Student: What surface does this nanobody cover on its target, a SapC family protein from Alteromonadaceae?

Tutor: A patch of strands and loops, with a few helix residues, mixing nonpolar and charged side chains. Nothing here is measured: structures and binding effects alike are a model's predictions.

Student: The target is: MNANYVALNADIHKNKKIKEITNFEHAKNFHIASITMDEFGMASTSYPIVFLRNEDKSVSAATILGLEPEQNLFIDDAGKWTVSYIPSIVRRYPFSLVRTSPDSEEMALCVNDDKSLINDKFGIDLFKSDGSPSAQVLKVQQFLAHIHNMQYRSKDFFQLLDNIGLFSEKALEFQQDGEAKSIGGFMVIDYEKLRSLSDEDFIKLRKVDSGLECIHIHLGSLNQMQNLVRLNTIKKAK

The starting nanobody is: EVQLVESGGGVVQPGGSLRLSCVASRITLDGLTMAWYRQTPGNQRDWLATIYEFGYTIYADSVKGRFTVSRDNAKNTVYLQMNSLRPEDTALYYCRDYDFDYWGQGTLVTVSS

Predicted complex (target, then binder):
């Protein structure tokens, strides 16, 4: 069966239903998951939050999901996510907003309509009998639009943090099989640099809605690194 | 139907370079996490490199410093630039979409003296 990633369309999907997603196997190889500013609070309850420098030199925030590439320590053998908060980039599956063309600002709501997910018999209707979107589809559209908007706002804030020089490279050292190991390649906000900001630069941070809150949530979230080491130790002992 | 098509494989001498392309049809690669893998006969596919949807890249230790993954959204293409090729790099190379788990058919790279 060829899975088709198609625009959600009343003519095609009028009588189709979607099953509740209870399996997150699609994210099993995600070593990290990007997050937006409004996710920092909930993400920090389970994940370290770090900053990453992209190829184009921009900065993103991400949760660390594993200590090795392709490792996700938050998905069990049954494909269930093992903590309460699931990053939005993971939760959007099987839906996505996709540009209608490379140069267009128009976005289409698309779905992976694989028969294991989209079917004639079980789940919640995608469309009402009159051909209009179901309440569930409208919620998905709102969720995806929210993520899109927060990605832009968050990117501006992360760029501000970089412009005023707050990041330092960081590595986590841990033990695996009796050997010292290190994970790096991420940045954190340097507390000494934060404390020594000029008044002018500090005011720029204060003016960003939730900006100072996200900084301190990020710093506190680094305590979650011990949880990753614990989870990894349990996985390796098996 | 969605298709990922790899190209650019071939035969090269040790120390040479190749650039692999992964072109997608009926799916826009912008906003997707994409990866490159390789496989030798009788073995599991080995992960090589990932380019996350937000532009972050990560590499397997065996290829770090020699291989570079990149994306051209205007051409709907992901690339793998391979430099300083070695005989052990001989394999069938695949691109993969993580979000929807699509795989290409693969392109063969042979590094021989």
């Amino acid at each position: 069966m060829n899975a088709n990633y198609v625009a959600l369309n009343a003519d095609i999907h009028k009588n189709k239903k979607i099953k509740e997603i209870t399996n997150f196997e699609h994210a099993k190889n995600f070593h990290i998951a990007s997050i937006t500013m409004d996710e920092f609070g909930m993400a920090s309850t389970s994940y370290p939050i770090v900053f990453l420098r992209n190829e184009d030199k921009s900065v993103s925030a991400a949760t660390i999901l594993g200590l090795e590439p392709e490792q996700n320590l938050f998905i069990d053998d049954a494909g269930k996510w093992t903590v309460s908060y699931i990053p939005s980039i993971v939760r959007r599956y099987p839906f996505s907003l996709v540009r209608t063309s490379p140069d267009s600002e128009e976005m289409a709501l698309c779905v992976n309509d694989d028969k294991s997910l989209i079917n004639d018999k079980f789940g919640i209707d995608l469309f009402k009998s009159d051909g209009s979107p179901s309440a569930q589809v409208l919620k998905v559209q709102q969720f995806l639009a929210h993520i899109h908007n927060m990605q832009y706002r968050s990117k501006d804030f992360f760029q501000l943090l970089d412009n005023i020089g707050l990041f330092s490279e960081k590595a986590l050292e841990f033990q695996q099989d009796g050997e010292a190991k290190s994970i790096g390649g991420f940045m954190v906000i340097d507390y000494e640099k934060l404390r020594s900001l000029s008044d002018e630069d500090f005011i720029k941070l204060r003016k960003v809605d939730s900006g100072l809150e996200c900084i301190h949530i990020h710093l506190g979230s680094l305590n979650q690194m011990q949880n990753l080491v614990r989870l990894n130790t349990i996985k390796k002992a098996k | 139907e969605v298709q990922l098509v790899e190209s650019g494989g071939g035969v090269v001498q040790p120390g040479g370079s190749l650039r692999l392309s992964c072109v997608a049809s009926r799916i826009t690669l912008d906003g997707l996490t994409m990866a490159w893998y390789r496989q030798t006969p009788g073995n599991q596919r080995d992960w090589l490199a990932t380019i996350y949807e937000f532009g972050y890249t990560i590499y397997a230790d065996s290829v770090k410093g020699r291989f570079t993954v990149s994306r051209d959204n205007a051409k709907n293409t992901v690339y793998l630039q391979m430099n300083s090729l070695r005989p052990e790099d001989t394999a069938l190379y695949y691109c993969r979409d993580y979000d929807f788990d699509y795989w290409g058919q693969g392109t063969l790279v042979t590094v021989s003296s």

Numbering each chain sequentially, what does changing the binder's glutamate 53 to asparagine do?

Tutor: It is predicted to be deleterious. In CDR2, Glu53 hydrogen-bonds to target Ser34 and rests against Ile89; the shorter, uncharged asparagine only grazes them.

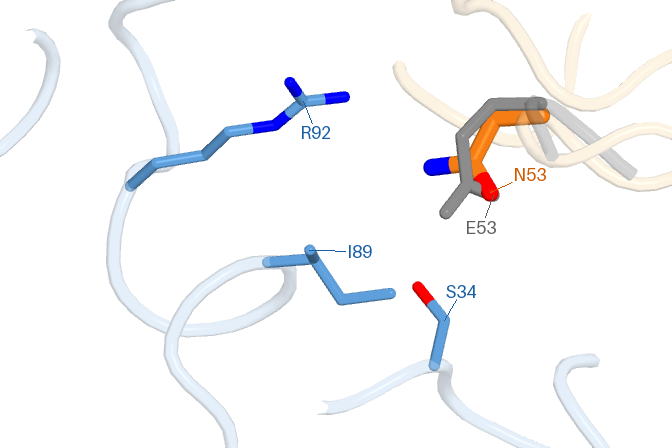
Glutamate 53 to asparagine, old side chain gray and new orange, with target Ser34, Ile89 and Arg92 in blue. In every panel, a dashed line is a polar contact in that particular model; the text follows the consensus of the predictions, so the two can differ.

Student: Tyrosine 98 to arginine with phenylalanine 100 to tyrosine, in CDR3?

Tutor: The predicted effect is strongly negative. Position 98 loses its hydrogen bond to target Glu70, though it gains one to Asn29, and position 100 adds bonds to target Phe95 and Ser96. These contacts don't explain so large a drop.

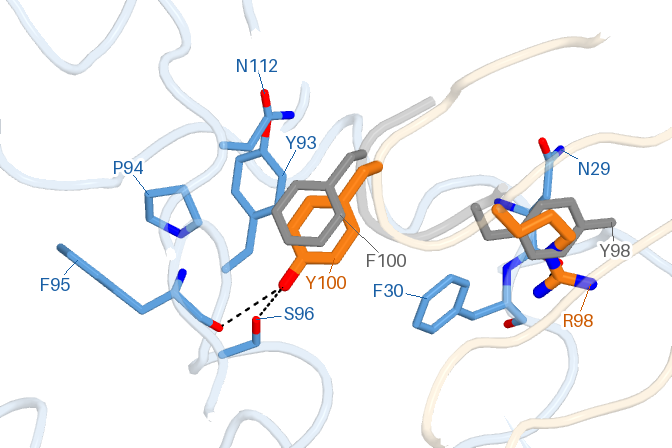
Tyrosine 98 to arginine and phenylalanine 100 to tyrosine, with target Asn29, Phe95 and Ser96.

Student: Threonine 28 to valine in CDR1, with aspartate 99 to glutamine in CDR3?

Tutor: This candidate is predicted to be neutral. Position 28 still touches target Val98, while position 99 trades a salt bridge with target Arg92 for contact with Tyr93.

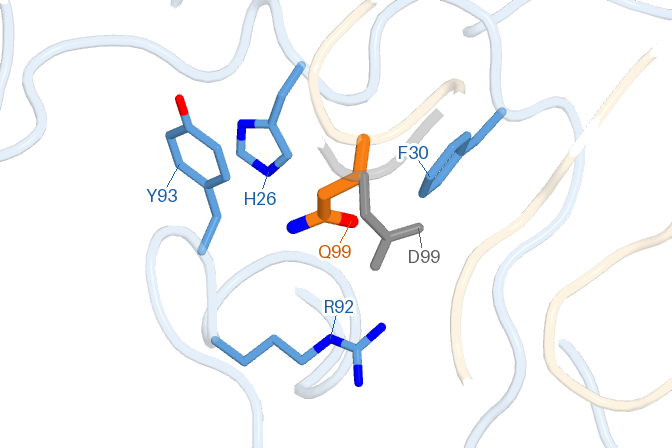
Aspartate 99 to glutamine, with target Arg92 and Tyr93.

Student: Glutamate 53 to glycine and tyrosine 56 to phenylalanine?

Tutor: By the model, that is much less likely to bind. Glycine gives up target Ser34 and Ile89. Phenylalanine keeps target Ile32 and Leu52, but the hydrogen bonds to Gly185 and Asn54 disappear. Either substitution could be responsible.

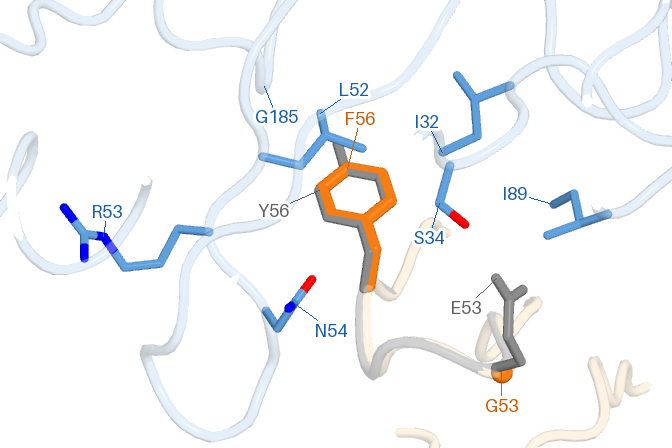
Glutamate 53 to glycine and tyrosine 56 to phenylalanine, with target Ile32, Ser34 and Gly185.

Student: Glycine 55 to serine, in CDR2, with tyrosine 98 to leucine?

Tutor: The predicted effect is negative. Serine preserves the backbone hydrogen bond with target Glu55. Leucine stays against target Asn29 and Phe30 but has no hydroxyl to offer Glu70.

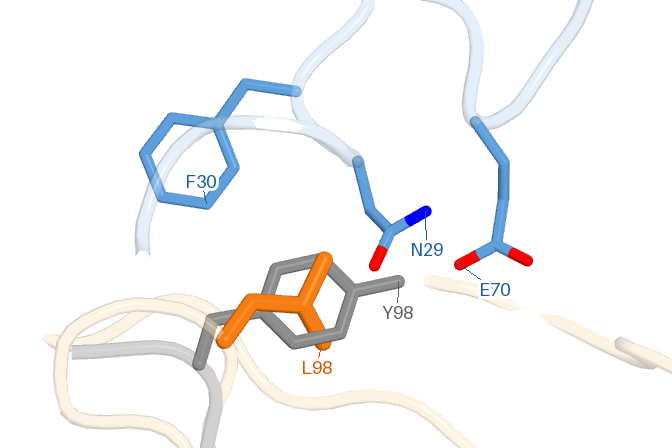
Tyrosine 98 to leucine, with target Asn29, Phe30 and Glu70.

Student: What about tyrosine 52 to valine?

Tutor: It is predicted to be highly deleterious. CDR2's Tyr52 hydrogen-bonds to the backbone of target His31 and leans on Ile32. Valine is probably too short for that role, but the variant cannot be placed reliably, so its contacts are unknown.

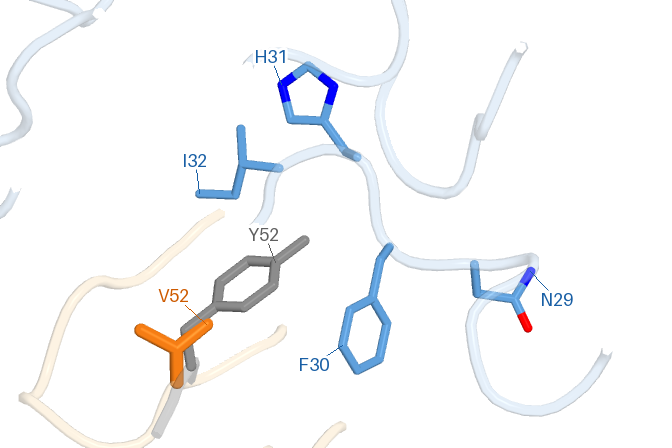
Tyrosine 52 to valine, overlaid on the parent's pose, with target His31 and Ile32.

Student: Leucine 32 to phenylalanine in CDR1, with isoleucine 51 to tyrosine in CDR2?

Tutor: The pair is predicted to be beneficial, and both enter the parent sequence. Leucine only skims target Arg92, whereas phenylalanine lies against Ser96 and Val98, plausibly covering that strand better. Position 51 goes from no stable contact to brushing target Glu55. Neither substitution can take sole credit.

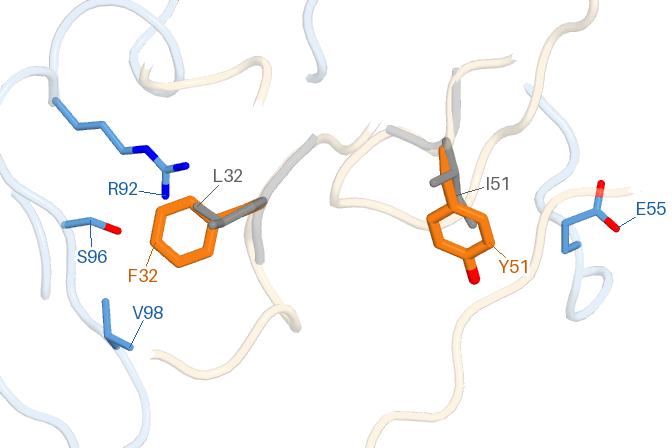
Leucine 32 to phenylalanine and isoleucine 51 to tyrosine, with target Glu55, Ser96 and Val98.

Student: Tyrosine 52 to arginine plus aspartate 99 to lysine?

Tutor: Binding becomes far less likely, by the model, and no trustworthy arrangement emerges. The ring beside target His31 is gone, and lysine might repel target Arg92, the aspartate's former partner.

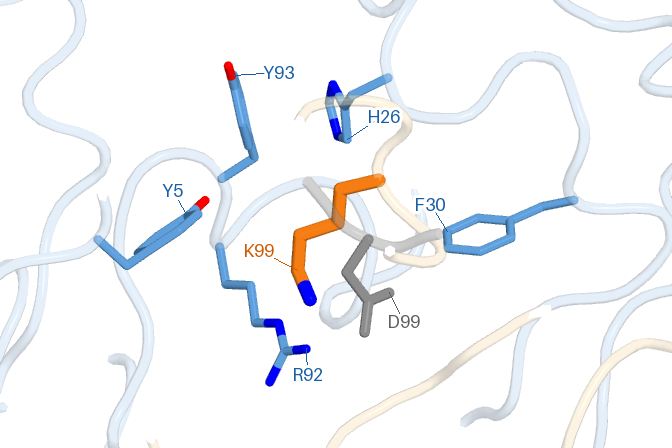
Aspartate 99 to lysine, overlaid on the parent's pose, with target Arg92 and Tyr93.

Student: Glutamate 53 to aspartate with tyrosine 98 to leucine?

Tutor: The predicted effect is neutral. Aspartate keeps target Ile89 and leucine keeps target Asn29 and Phe30, although their hydrogen bonds go. New contacts from binder Tyr52 and Ile58 to target His31 may compensate. Leucine's tolerance here casts suspicion on the earlier serine at 55.

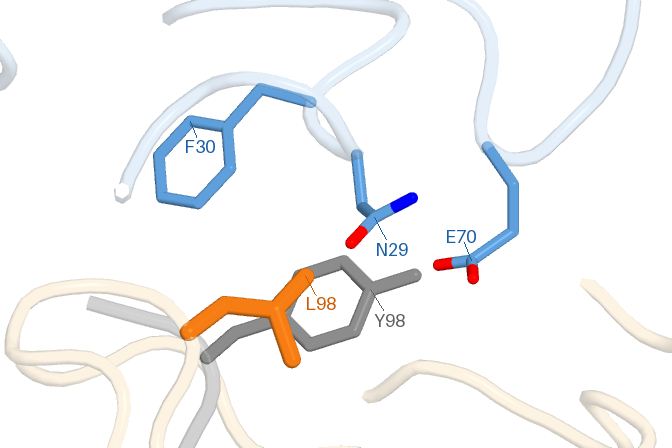
Tyrosine 98 to leucine, with target Asn29, Phe30 and Glu70.

Student: Tyrosine 56 to leucine and isoleucine 58 to methionine, both in CDR2?

Tutor: Together they are predicted to be severely deleterious, leaving the binder's placement uncertain. Binder Tyr56 covers target Ile32 and Leu52 and bonds to Gly185, while binder Ile58 hardly reaches the target. Losing the tyrosine seems the likelier cause.

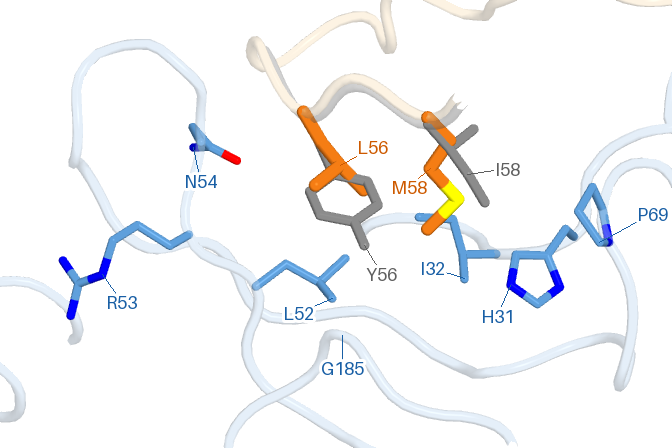
Tyrosine 56 to leucine and isoleucine 58 to methionine, overlaid on the parent's pose, with target Ile32, Leu52 and Pro69.

Student: Phenylalanine 54 to serine in CDR2, with arginine 96 to glutamine in CDR3?

Tutor: By the model, it is about as likely to bind. Serine keeps the backbone bond to target Asn54 but sheds the ring's contacts, including Ile32 and Leu52. Glutamine drops arginine's links to target Asn29 and Glu70. Either those contacts matter little or opposing effects cancel.

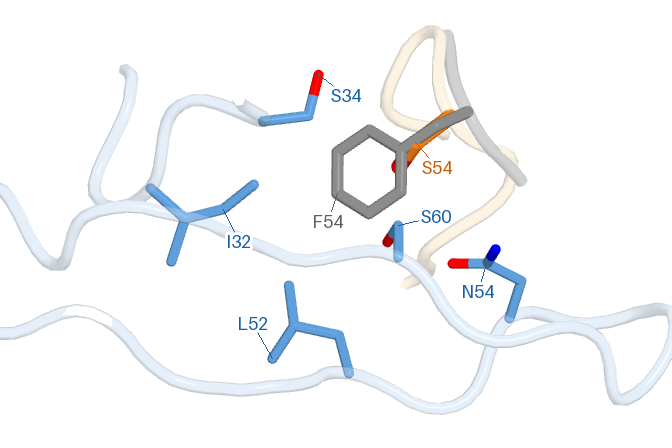
Phenylalanine 54 to serine, with target Ile32, Leu52 and Asn54.

Student: Tyrosine 56 to aspartate with tyrosine 102 to valine?

Tutor: This pair is predicted to be deleterious. Aspartate exchanges the bond to target Gly185 for bonds to Ser34, Ser60 and Asn54, but its charge may sit poorly beside nonpolar Ile32 and Leu52. In CDR3, valine nearly loses touch with target Ala3.

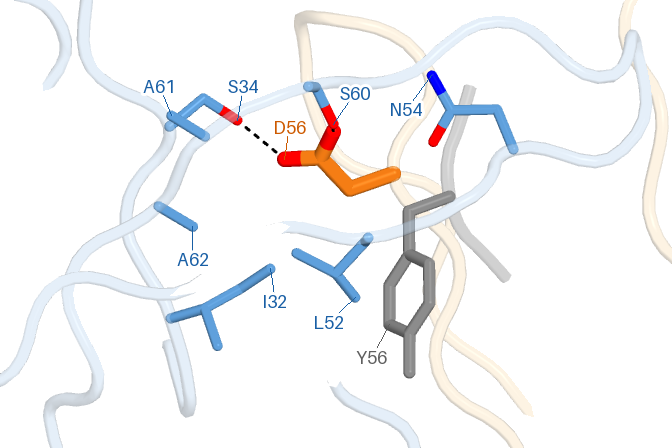
Tyrosine 56 to aspartate, with target Ile32, Ser34, Leu52 and Ser60.

Student: How does arginine 96 to methionine fare?

Tutor: The predicted effect is positive, so it joins the parent sequence. The hydrogen bond to target Asn29 and salt bridge with Glu70 vanish, and methionine makes no lasting contact. However, binder Tyr52 gains contacts with target Phe30 and His31. Perhaps removing arginine lets that tyrosine settle, a benefit that serine at 54 could mask in the glutamine candidate.

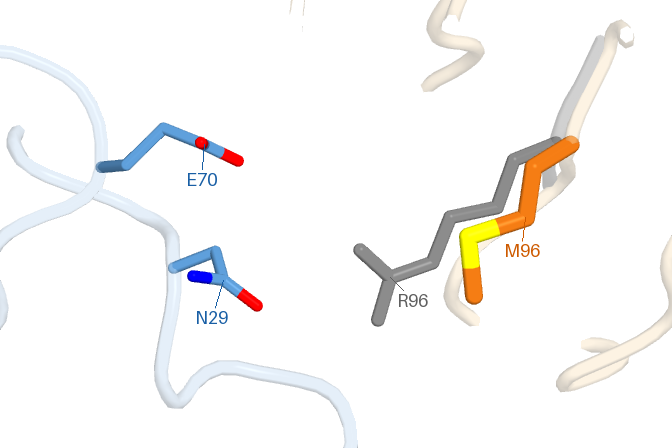
Arginine 96 to methionine, with target Asn29 and Glu70.

Student: Phenylalanine 100 to histidine and aspartate 101 to glutamate?

Tutor: The model makes this one less likely to bind. Histidine keeps target Tyr5 and adds Ala3, while either acid at 101 merely grazes the target's N-terminus. The contacts give no clear reason.

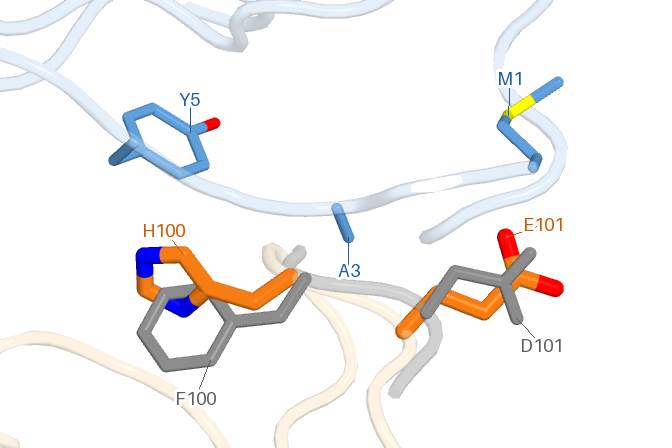
Phenylalanine 100 to histidine and aspartate 101 to glutamate, with target Met1, Ala3 and Tyr5.

Student: Isoleucine 27 to phenylalanine, in CDR1, with glycine 55 to asparagine?

Tutor: Their predicted effect is negative. Position 27 keeps target Val98 but shifts from Tyr5 to Ala7 and Cys110. Asparagine retains the backbone bond with target Glu55. Both candidates replacing binder Gly55 suffer, so its flexibility may matter, though neither isolates it.

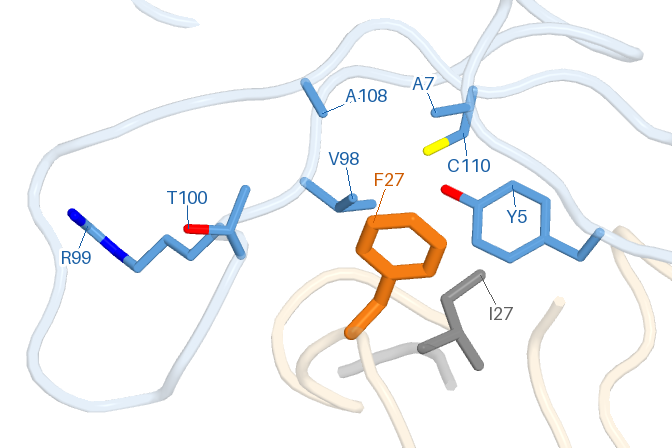
Isoleucine 27 to phenylalanine, with target Tyr5, Ala7, Val98 and Cys110.

Student: Isoleucine 58 to serine with aspartate 99 to phenylalanine?

Tutor: This candidate is more likely to bind, by the model, and becomes the parent sequence. In place of the salt bridge with target Arg92, phenylalanine lies along Tyr93, Pro94, Phe95 and Ser96, also touching Asn112 and bonding to it through the backbone. Serine largely withdraws from target His31 and Pro69. The ring's broad contact plausibly drives the gain, but the two substitutions arrive together.

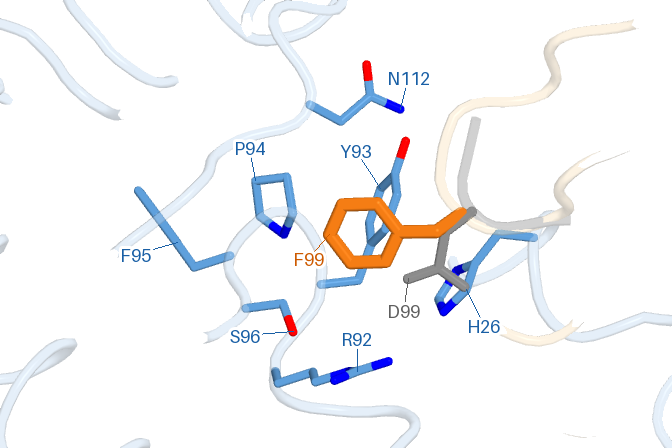
Aspartate 99 to phenylalanine, with target Arg92, Tyr93, Pro94, Phe95 and Asn112.

Student: Aspartate 30 to leucine, in CDR1?

Tutor: It is predicted to be strongly deleterious. Leucine touches target Arg99 but cannot replace aspartate's salt bridge with it, and binder Gly31 loses its backbone bond to target Arg92. This charge pair appears to anchor the loop.

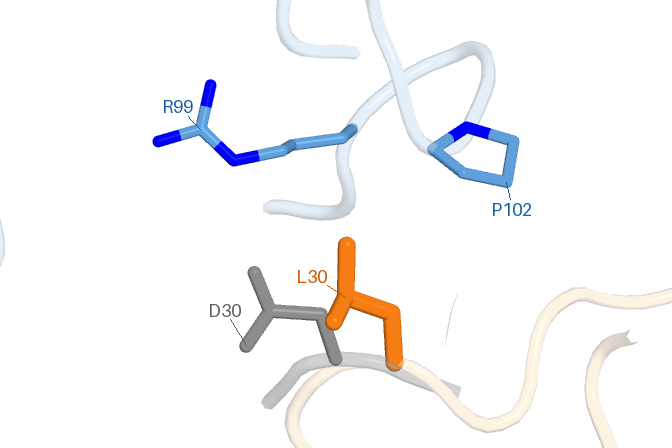
Aspartate 30 to leucine, with target Arg99 and Pro102.

Student: Which design is best overall?

Tutor: The one combining leucine 32 to phenylalanine, isoleucine 51 to tyrosine, isoleucine 58 to serine, arginine 96 to methionine and aspartate 99 to phenylalanine. It is predicted to be far more likely to bind than the start, with a confidently modelled interface.

Its sequence is: EVQLVESGGGVVQPGGSLRLSCVASRITLDGFTMAWYRQTPGNQRDWLATYYEFGYTSYADSVKGRFTVSRDNAKNTVYLQMNSLRPEDTALYYCMDYFFDYWGQGTLVTVSS

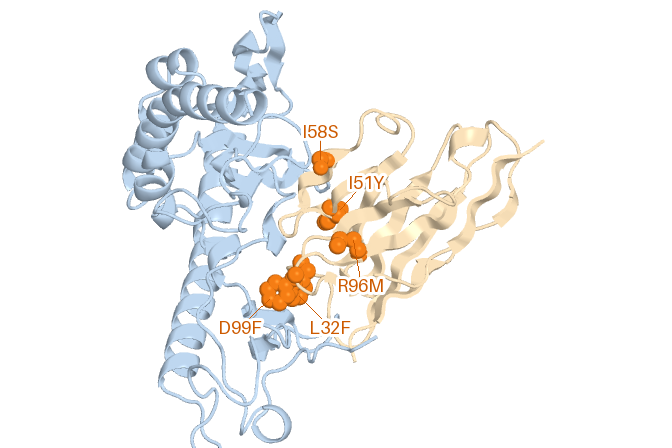
The whole final complex, target pale blue and binder pale orange, with side chains that differ from the start as orange spheres.

Student: So what does this target want from a binder?

Tutor: The predictions favor aromatic coverage with a few polar anchors. In CDR2, that means tyrosine at 52 against target Phe30, His31 and Ile32, tyrosine at 56 over target Ile32 and Leu52, an acid at 53 near target Ile89, and probably glycine at 55. In CDR1, they favor aspartate at 30 facing target Arg99. Phenylalanines at 32 and 99 appear to suit the target's stretch from Tyr93 to Val98, though each comes with a second substitution, and methionine is preferred to arginine at 96.

They argue against removing the rings at binder positions 52 and 56 or the acids at 30 and 53, and, less certainly, against positive charges at 98 and 99. Salt bridges need judging individually: the one from position 30 looks important, while those from 96 and 99 look dispensable.